# Reshaping a minibinder against a bacterial DUF86 domain-containing protein

A largely helical surface that mixes aromatic rings and isoleucines with lysines poses a chemical problem: a binder must cover the nonpolar parts without stranding charged groups away from water. Here that surface belongs to a bacterial DUF86 domain-containing protein, and the binder has 63 residues. None of these binders has been made or assayed, so every structure and binding effect is a prediction.

Target sequence: MVDKEVIESLCISIRGSLKELSDAQDIDWNKFVKDNRSRRFVERLLQIAIEAMIDIGHHIISDEGFREPQSYRDVFKVLTENGILSEDDLPKYEKIASFRNILVHHYEKIDDSIVYGIFKNNLKDLEEYVAYILSWLEKRVTR

Starting binder: MSREELKKIGRELVKLAKEVMGEEAEELFKLAVDFAEGWPNDEDLEEALKGLAEEIEEEAKKQ

A model of the two together, with the target as the first chain:
């Protein structure tokens, strides 16, 4: 049985980070690459949000007994296979999962391009993920 | 440089990353290029591609 309170707490964390990121859209590429404080701000908030998204997925997969994911990217695939996420949206979540590879810190310019891209173009996708999770959770609670 | 020319460079960088750094790097570069190609500003895209090219060059020096 999935723990509703844990999932909801993670969703709140994601939404909090997304609000701060949405309020900071004045950070453009030039500022992002040249101003360490702006870059760290964006990176930290995205890290919090995306790790919470992955944590939500792991909690659901474990509690529902779905197949064990083989990577962070695979977490979203398992959720999709079980009808929690839409197949049409899976590619964008798989792209966002690439953020987890940034924590290895091997390739600074790759990291910058991925982080900035998510910050500018994909915040709505993170909000949509929360909506999918909460919709699924509501159906499970009422069973 | 046109956006079409920049996208072609991006595809070439992904291929070069595979040759220099292997298949794991190919996937990372493909994702980074794909993210940057979604940006509306062509100068930012060009600058990101230059940074990615520098990453490949630095790795090649280690060999």
């Amino acid at each position: 049985m999935v723990d509703k309170e844990v999932i909801e707490s993670l969703c709140i964390s994601i939404r909090g980070s997304l609000k701060e990121l949405s309020d900071a859209q004045d950070i453009d590429w030039n500022k992002f690459v040249k101003d360490n404080r702006s870059r760290r701000f964006v990176e930290r908030l995205l890290q919090i949000a995306i790790e919470a998204m992955i944590d939500i997925g792991h909690h659901i997969i474990s509690d529902e007994g779905f197949r064990e994911p083989q990577s962070y990217r695979d977490v979203f695939k398992v959720l999709t296979e079980n009808g929690i996420l839409s197949e049409d949206d899976l590619p964008k979540y798989e792209k966002i999962a690439s953020f987890r590879n940034i924590l290895v810190h091997h390739y600074e310019k790759i990291d910058d391009s991925i982080v900035y891209g998510i910050f500018k173009n994909n915040l709505k996708d993170l909000e949509e993920y929360v909506a999918y999770i909460l919709s699924w959770l509501e159906k499970r609670v009422t069973r | 440089m046109s956006r079409e020319e920049l996208k072609k460079i991006g595809r070439e960088l992904v291929k070069l990353a595979k040759e220099v750094m292997g298949e794991e790097a190919e996937e990372l570069f493909k994702l980074a290029v794909d993210f940057a190609e979604g940006w509306p500003n062509d100068e930012d895209l060009e600058e990101a591609l230059k940074g990615l090219a520098e990453e490949i060059e630095e790795e090649a020096k280690k060999q």

Initially, binder helix 2 lies against target K95, S98, I110, I114, G117 and I118. The following loop and helix 3 reach target W29, while helices 1 and 3 both touch target Y107. Each candidate is compared with the parent sequence, the best design so far. Mutations always refer to the binder.

## D44Y and E55Q

D44Y with E55Q leaves predicted binding about the same. Y44 keeps target W29 and reaches Y116 and the S113 backbone, while Q55 adds a hydrogen bond to the target E108 backbone. The extra contacts bring no clear gain, and the parent stays.

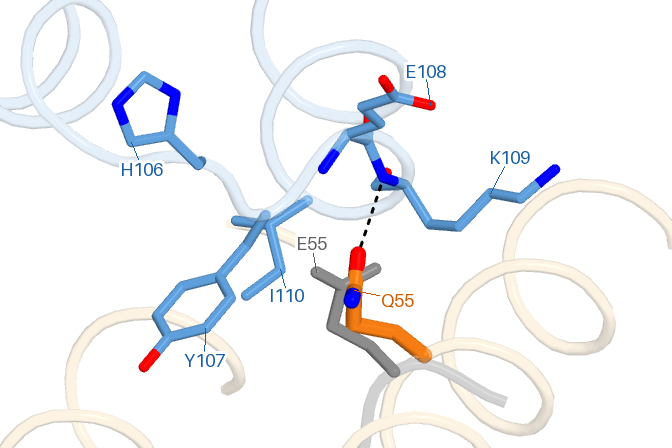
E55Q near target Y107, E108 and K109, with the old side chain in gray, the new in orange and the target in blue. Dashes in these pictures mark polar contacts in a single prediction; the text goes by what most predictions agree on, which may be fewer bonds.

## F35Y and W39F

Together, F35Y and W39F are predicted to strengthen binding greatly. Y35 still lies against target K95, I114, G117 and I118, and F39 against target W29, S113, Y116 and G117. Binder L31 now reaches target I114, and the binder G38 backbone hydrogen-bonds to target N121. The smaller ring at 39 may let the binder settle better, though neither mutation is isolated. Both enter the parent sequence.

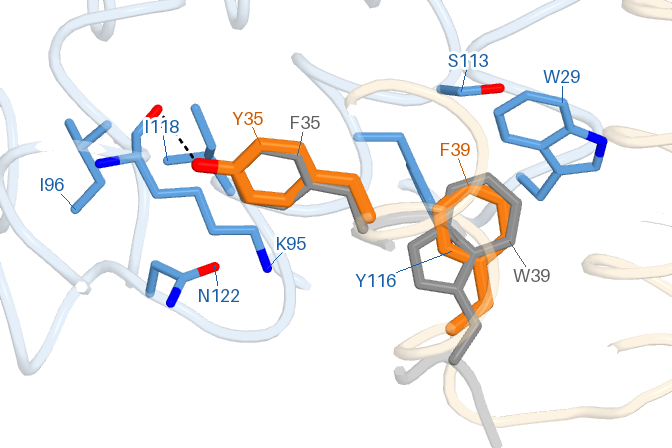
F35Y and W39F among target W29, K95, Y116 and I118.

## L28Q and E55I

With L28Q and E55I, predicted binding is essentially unchanged. Q28 loses target H105 and Y107, keeping only I110. I55 trades target K109 for I110 while retaining Y107. A nonpolar gain may offset a nonpolar loss, and neither mutation is kept.

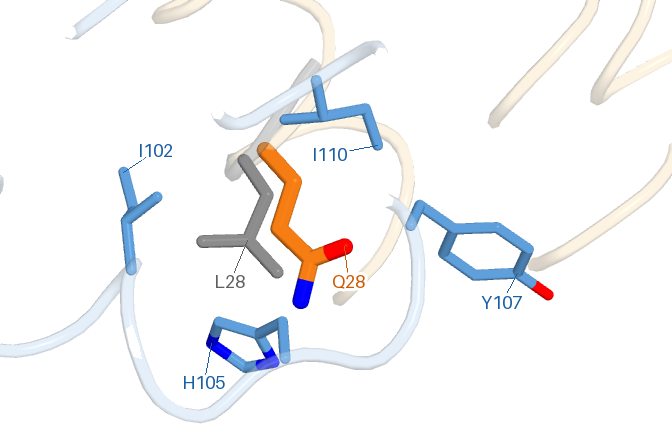
L28Q near target H105, Y107 and I110.

## E47F and E55D

The pair E47F and E55D is computed to be highly unfavorable. F47 adds target V33 to its W29 contact, but D55 loses target Y107. Aspartate may be too short to cover that ring, and it is also a poorer helix former than glutamate.

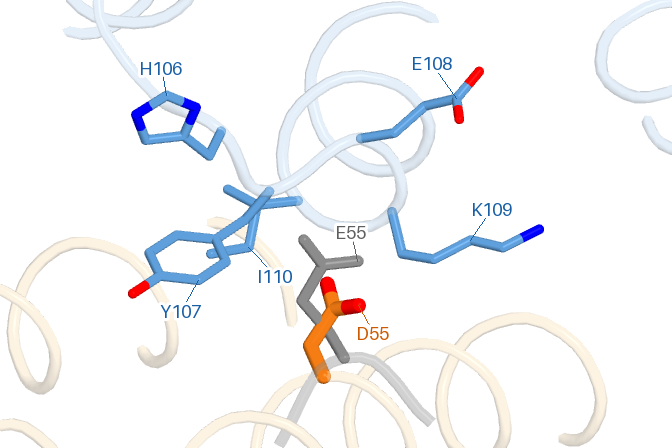
E55D near target Y107 and K109.

## Y35L and G51W

Predicted binding is much weaker with Y35L and G51W. L35 gives up target K95 and I118. W51 reaches target W29, V33 and K109, where glycine only grazed K109, but binder A32 and F39 each lose a contact. Either the missing ring or the new bulk could be responsible.

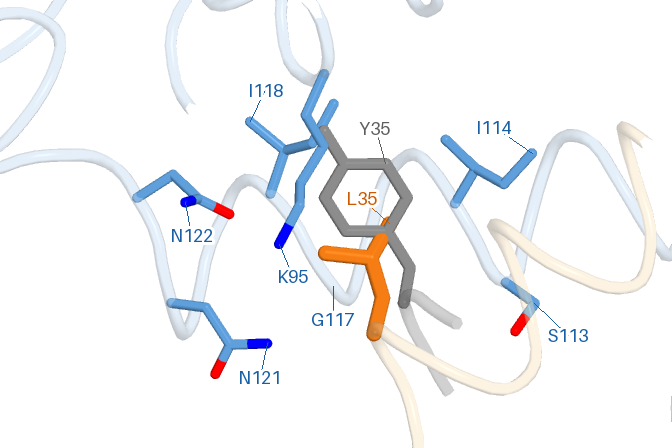
Y35L near target K95, I114 and I118.

## N41K and E55I

N41K with E55I is predicted to strengthen binding. Position 41 has no lasting target contact before or after. I55 again lies against target Y107 and I110, and binder E59 gains a hydrogen bond to target Y107. Isoleucine plausibly suits this nonpolar patch, and L28Q may have masked that earlier, although K41 could contribute indirectly. Both mutations are carried forward.

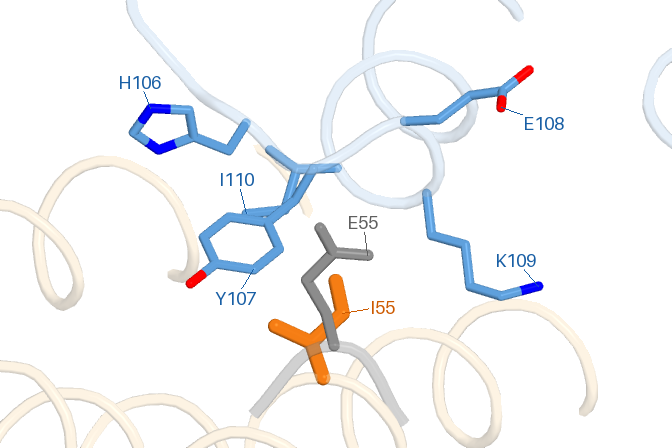
E55I near target Y107, K109 and I110.

## Y35F and A36L

Y35F and A36L are computed to be roughly neutral. F35 keeps all of the tyrosine's partners, and L36 rests on target S113, which alanine only brushed. The hydroxyl at 35 appears dispensable in this setting. The parent is retained.

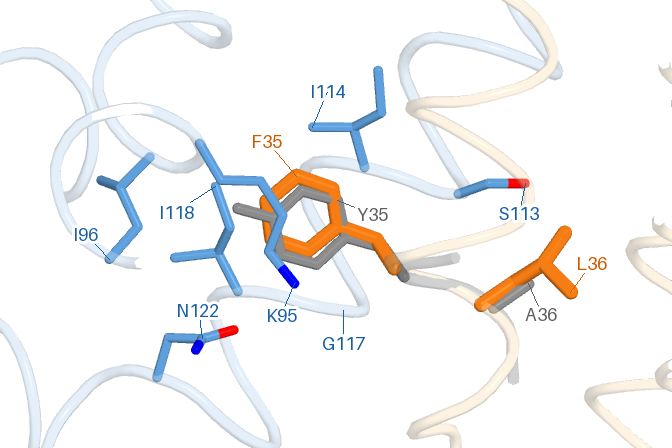
Y35F and A36L near target K95, S113, I114 and I118.

## K30E and E47D

Predicted binding is stronger with K30E and E47D. Position 30 stays out of steady contact, while D47 keeps the hydrogen bond to target W29 but no longer packs against it. Binder Y35 gains target N122. These contacts do not clearly explain the improvement; added negative charge might suit the site's lysines. Both mutations join the parent sequence.

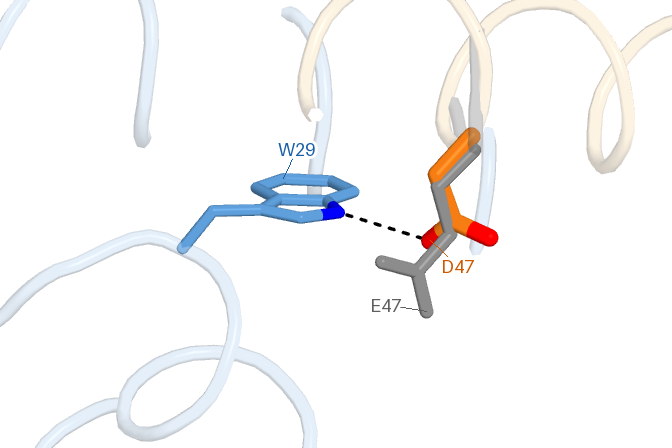
E47D beside target W29.

## F39A and A48P

F39A and A48P are predicted to weaken binding sharply, and no reliable bound arrangement emerges. Alanine removes the ring that covered target W29 and Y116. Proline, lacking a backbone NH, may disrupt helix 3 where A48 met target W29.

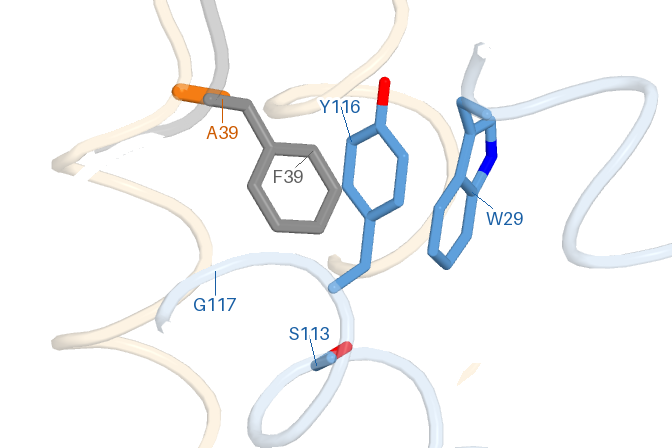
F39A laid onto the parent's pose, near target W29, S113, Y116 and G117.

## F39D and P40E

Combining F39D with P40E is computed to be very unfavorable. The binder cannot be placed with confidence, so its new contacts are unknown. In the parent, F39 occupies an aromatic patch and P40 touches target K120. A carboxylate would probably be costly to bury in that patch.

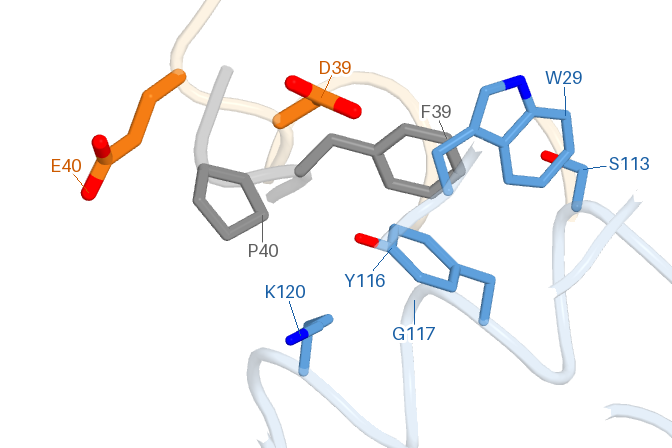
F39D and P40E near target W29, Y116 and K120.

## A36R and P40A

For A36R with P40A, predicted binding is far weaker, again without a dependable model of the complex. Leucine was accommodated at 36, but a long, charged arginine may fit poorly beside target S113. Losing P40 could also loosen the loop and its contact with target K120.

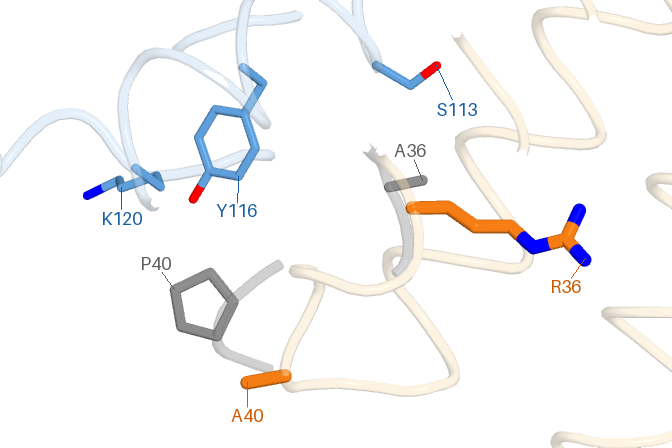
A36R and P40A near target S113, Y116 and K120.

## A32Q and I55P

A32Q and I55P are predicted to weaken binding severely. Q32 contacts target D111 and I114 instead of I110. P55 holds neither target Y107 nor I110, and binder E59 loses its hydrogen bond. Proline probably distorts helix 3, and both positions abandon the same target isoleucine.

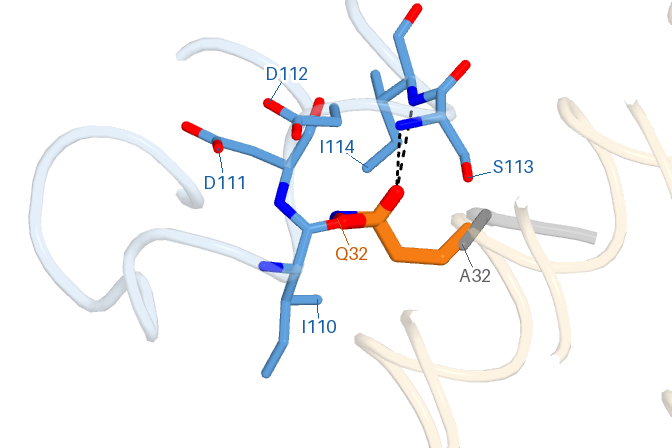
A32Q near target I110, D111 and I114.

## Y35Q and E59I

Predicted binding falls steeply with Y35Q and E59I. Q35 hydrogen-bonds to the target I118 backbone but loses packing against K95, I118 and N122. I59 cannot hydrogen-bond through its side chain and leaves target Y107 altogether. The new polar contact seems a poor exchange for these losses.

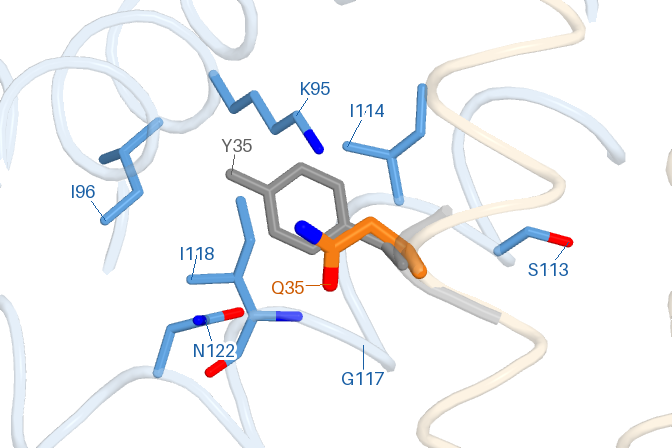
Y35Q near target K95, I114, I118 and N122.

## G38V and D44G

G38V with D44G is computed to be strongly unfavorable. V38 makes fuller contact with target N121, but G44 nearly loses target W29, and binder E43 comes close to the like-charged target D28. Backbone effects may matter too: glycine often suits a helix end such as 38, yet destabilizes a helix from within.

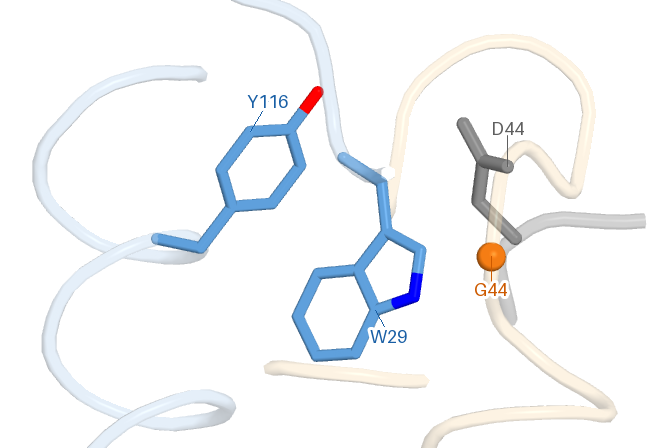
D44G near target W29 and Y116.

## P40Q and A48K

Predicted binding is much weaker for P40Q with A48K. Q40 loses target K120. K48 keeps target W29 and adds a salt bridge to D112 and hydrogen bonds to the K109 and I110 backbones. However, binder M21 and L31 lose contacts elsewhere, suggesting that the binder shifts to accommodate the lysine.

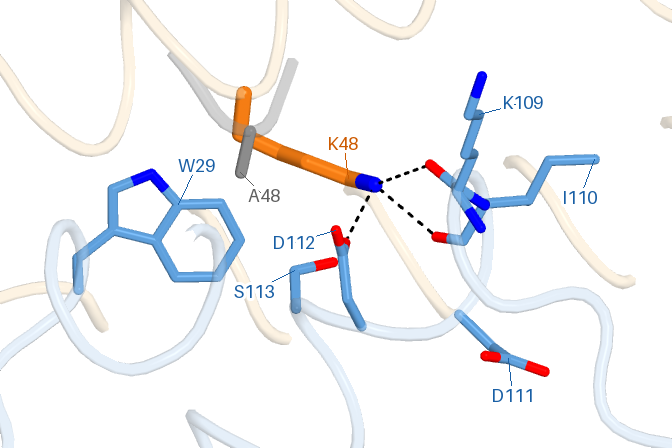
A48K near target W29, K109, I110 and D112.

## A32V and Y35T

A32V and Y35T are predicted to weaken binding greatly. V32 adds target I114 alongside I110, but T35 no longer reaches target I118 or N122. The salt bridge from binder E54 to target K109 also disappears. Threonine covers less surface than tyrosine, and two beta-branched residues may strain helix 2.

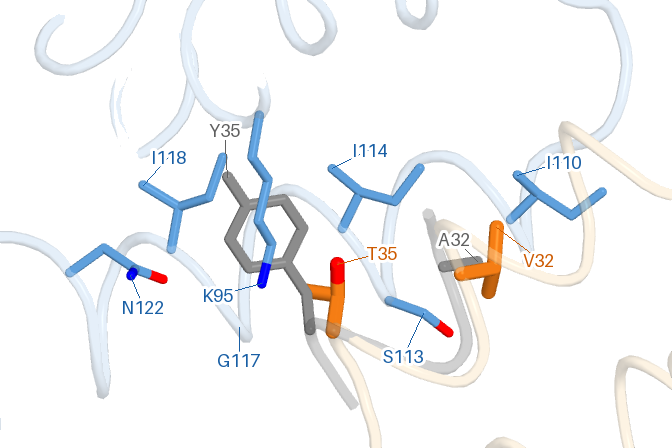
A32V and Y35T near target I110, I114 and I118.

## L31P and F39M

L31P with F39M is computed to be highly unfavorable. P31 loses target K95 and S98 and only skims I114. M39 keeps target W29 and Y116 but loses S113 and G117. Proline likely disturbs helix 2, and flexible methionine may not replace a flat ring.

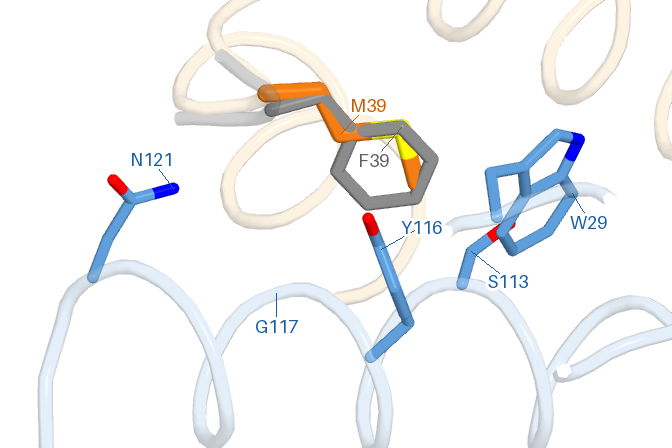
F39M near target W29, S113, Y116 and G117.

## Y35F and I55K

Y35F and I55K are predicted to weaken binding. F35 loses only target N122. K55 retains target Y107 but loses I110, and binder E59 gives up its hydrogen bond. Since Y35F was tolerated alongside A36L, lysine is the likelier cause, perhaps because it brings charge to a nonpolar patch.

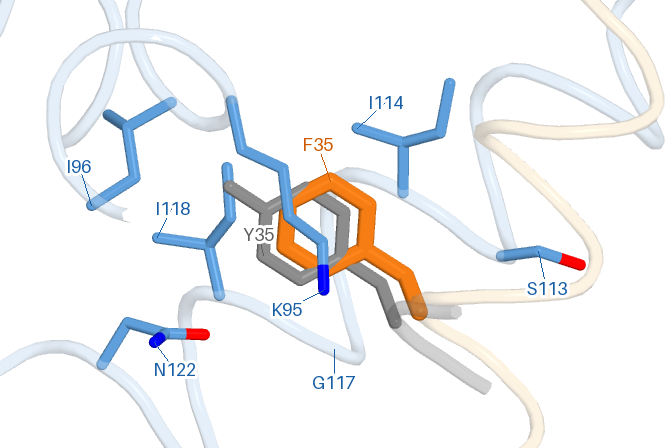
Y35F near target K95, I114, I118 and N122.

## D34E and Y35N

With D34E and Y35N, predicted binding is far weaker. E34 touches target K95 just as aspartate did, whereas N35 keeps only target I114. The small amide probably leaves much of the ring's footprint uncovered, and the parent stays.

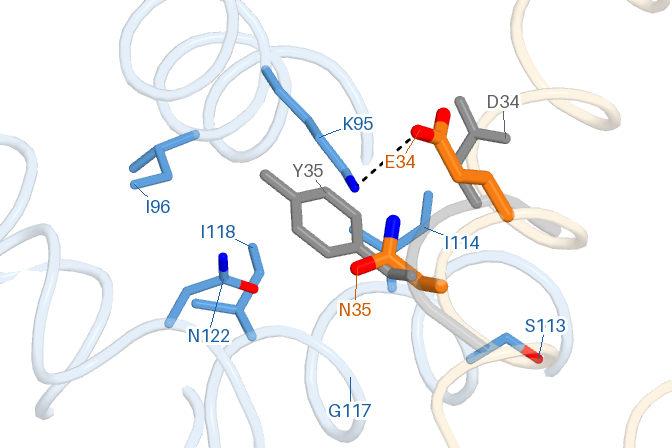
D34E and Y35N near target K95, I114 and I118.

## What this target wants

The best design carries K30E, F35Y, W39F, N41K, E47D and E55I. Its interface is confidently modelled, and its predicted binding is much stronger than the starting binder's.

Best binder: MSREELKKIGRELVKLAKEVMGEEAEELFELAVDYAEGFPKDEDLEDALKGLAEIIEEEAKKQ

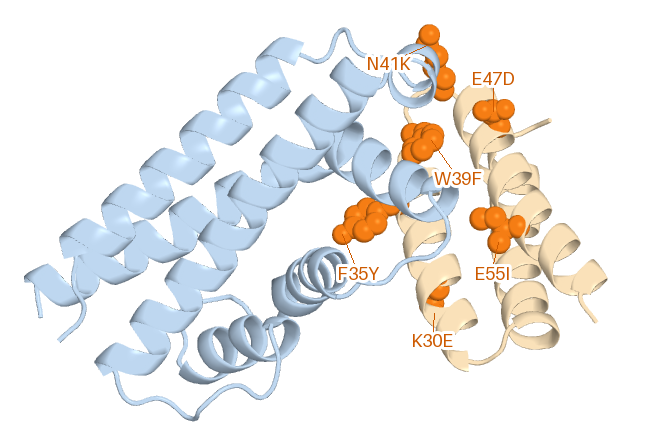
The final complex, with the target in pale blue, the binder in pale orange and the mutated side chains as orange spheres.

Because mutations came in pairs, individual preferences remain inferences. The predictions favor two aromatic anchors: tyrosine or phenylalanine at binder position 35, spanning target K95, I114, G117 and I118, and phenylalanine at 39, against target W29, S113, Y116 and G117.

They also favor nonpolar cover for target I110 from binder L28, F29, A32, L52 and I55, with I55 reaching target Y107 and L31 meeting target I114. Polar support comes from binder D47, E54 and E59, paired with target W29, K109 and Y107 respectively.

The predictions argue for keeping binder A32, G38 and A48 small and retaining P40 in the loop. They disfavor nonaromatic residues at 35 or 39, prolines inside helices, and new hydrogen bonds or salt bridges that come at the expense of existing packing.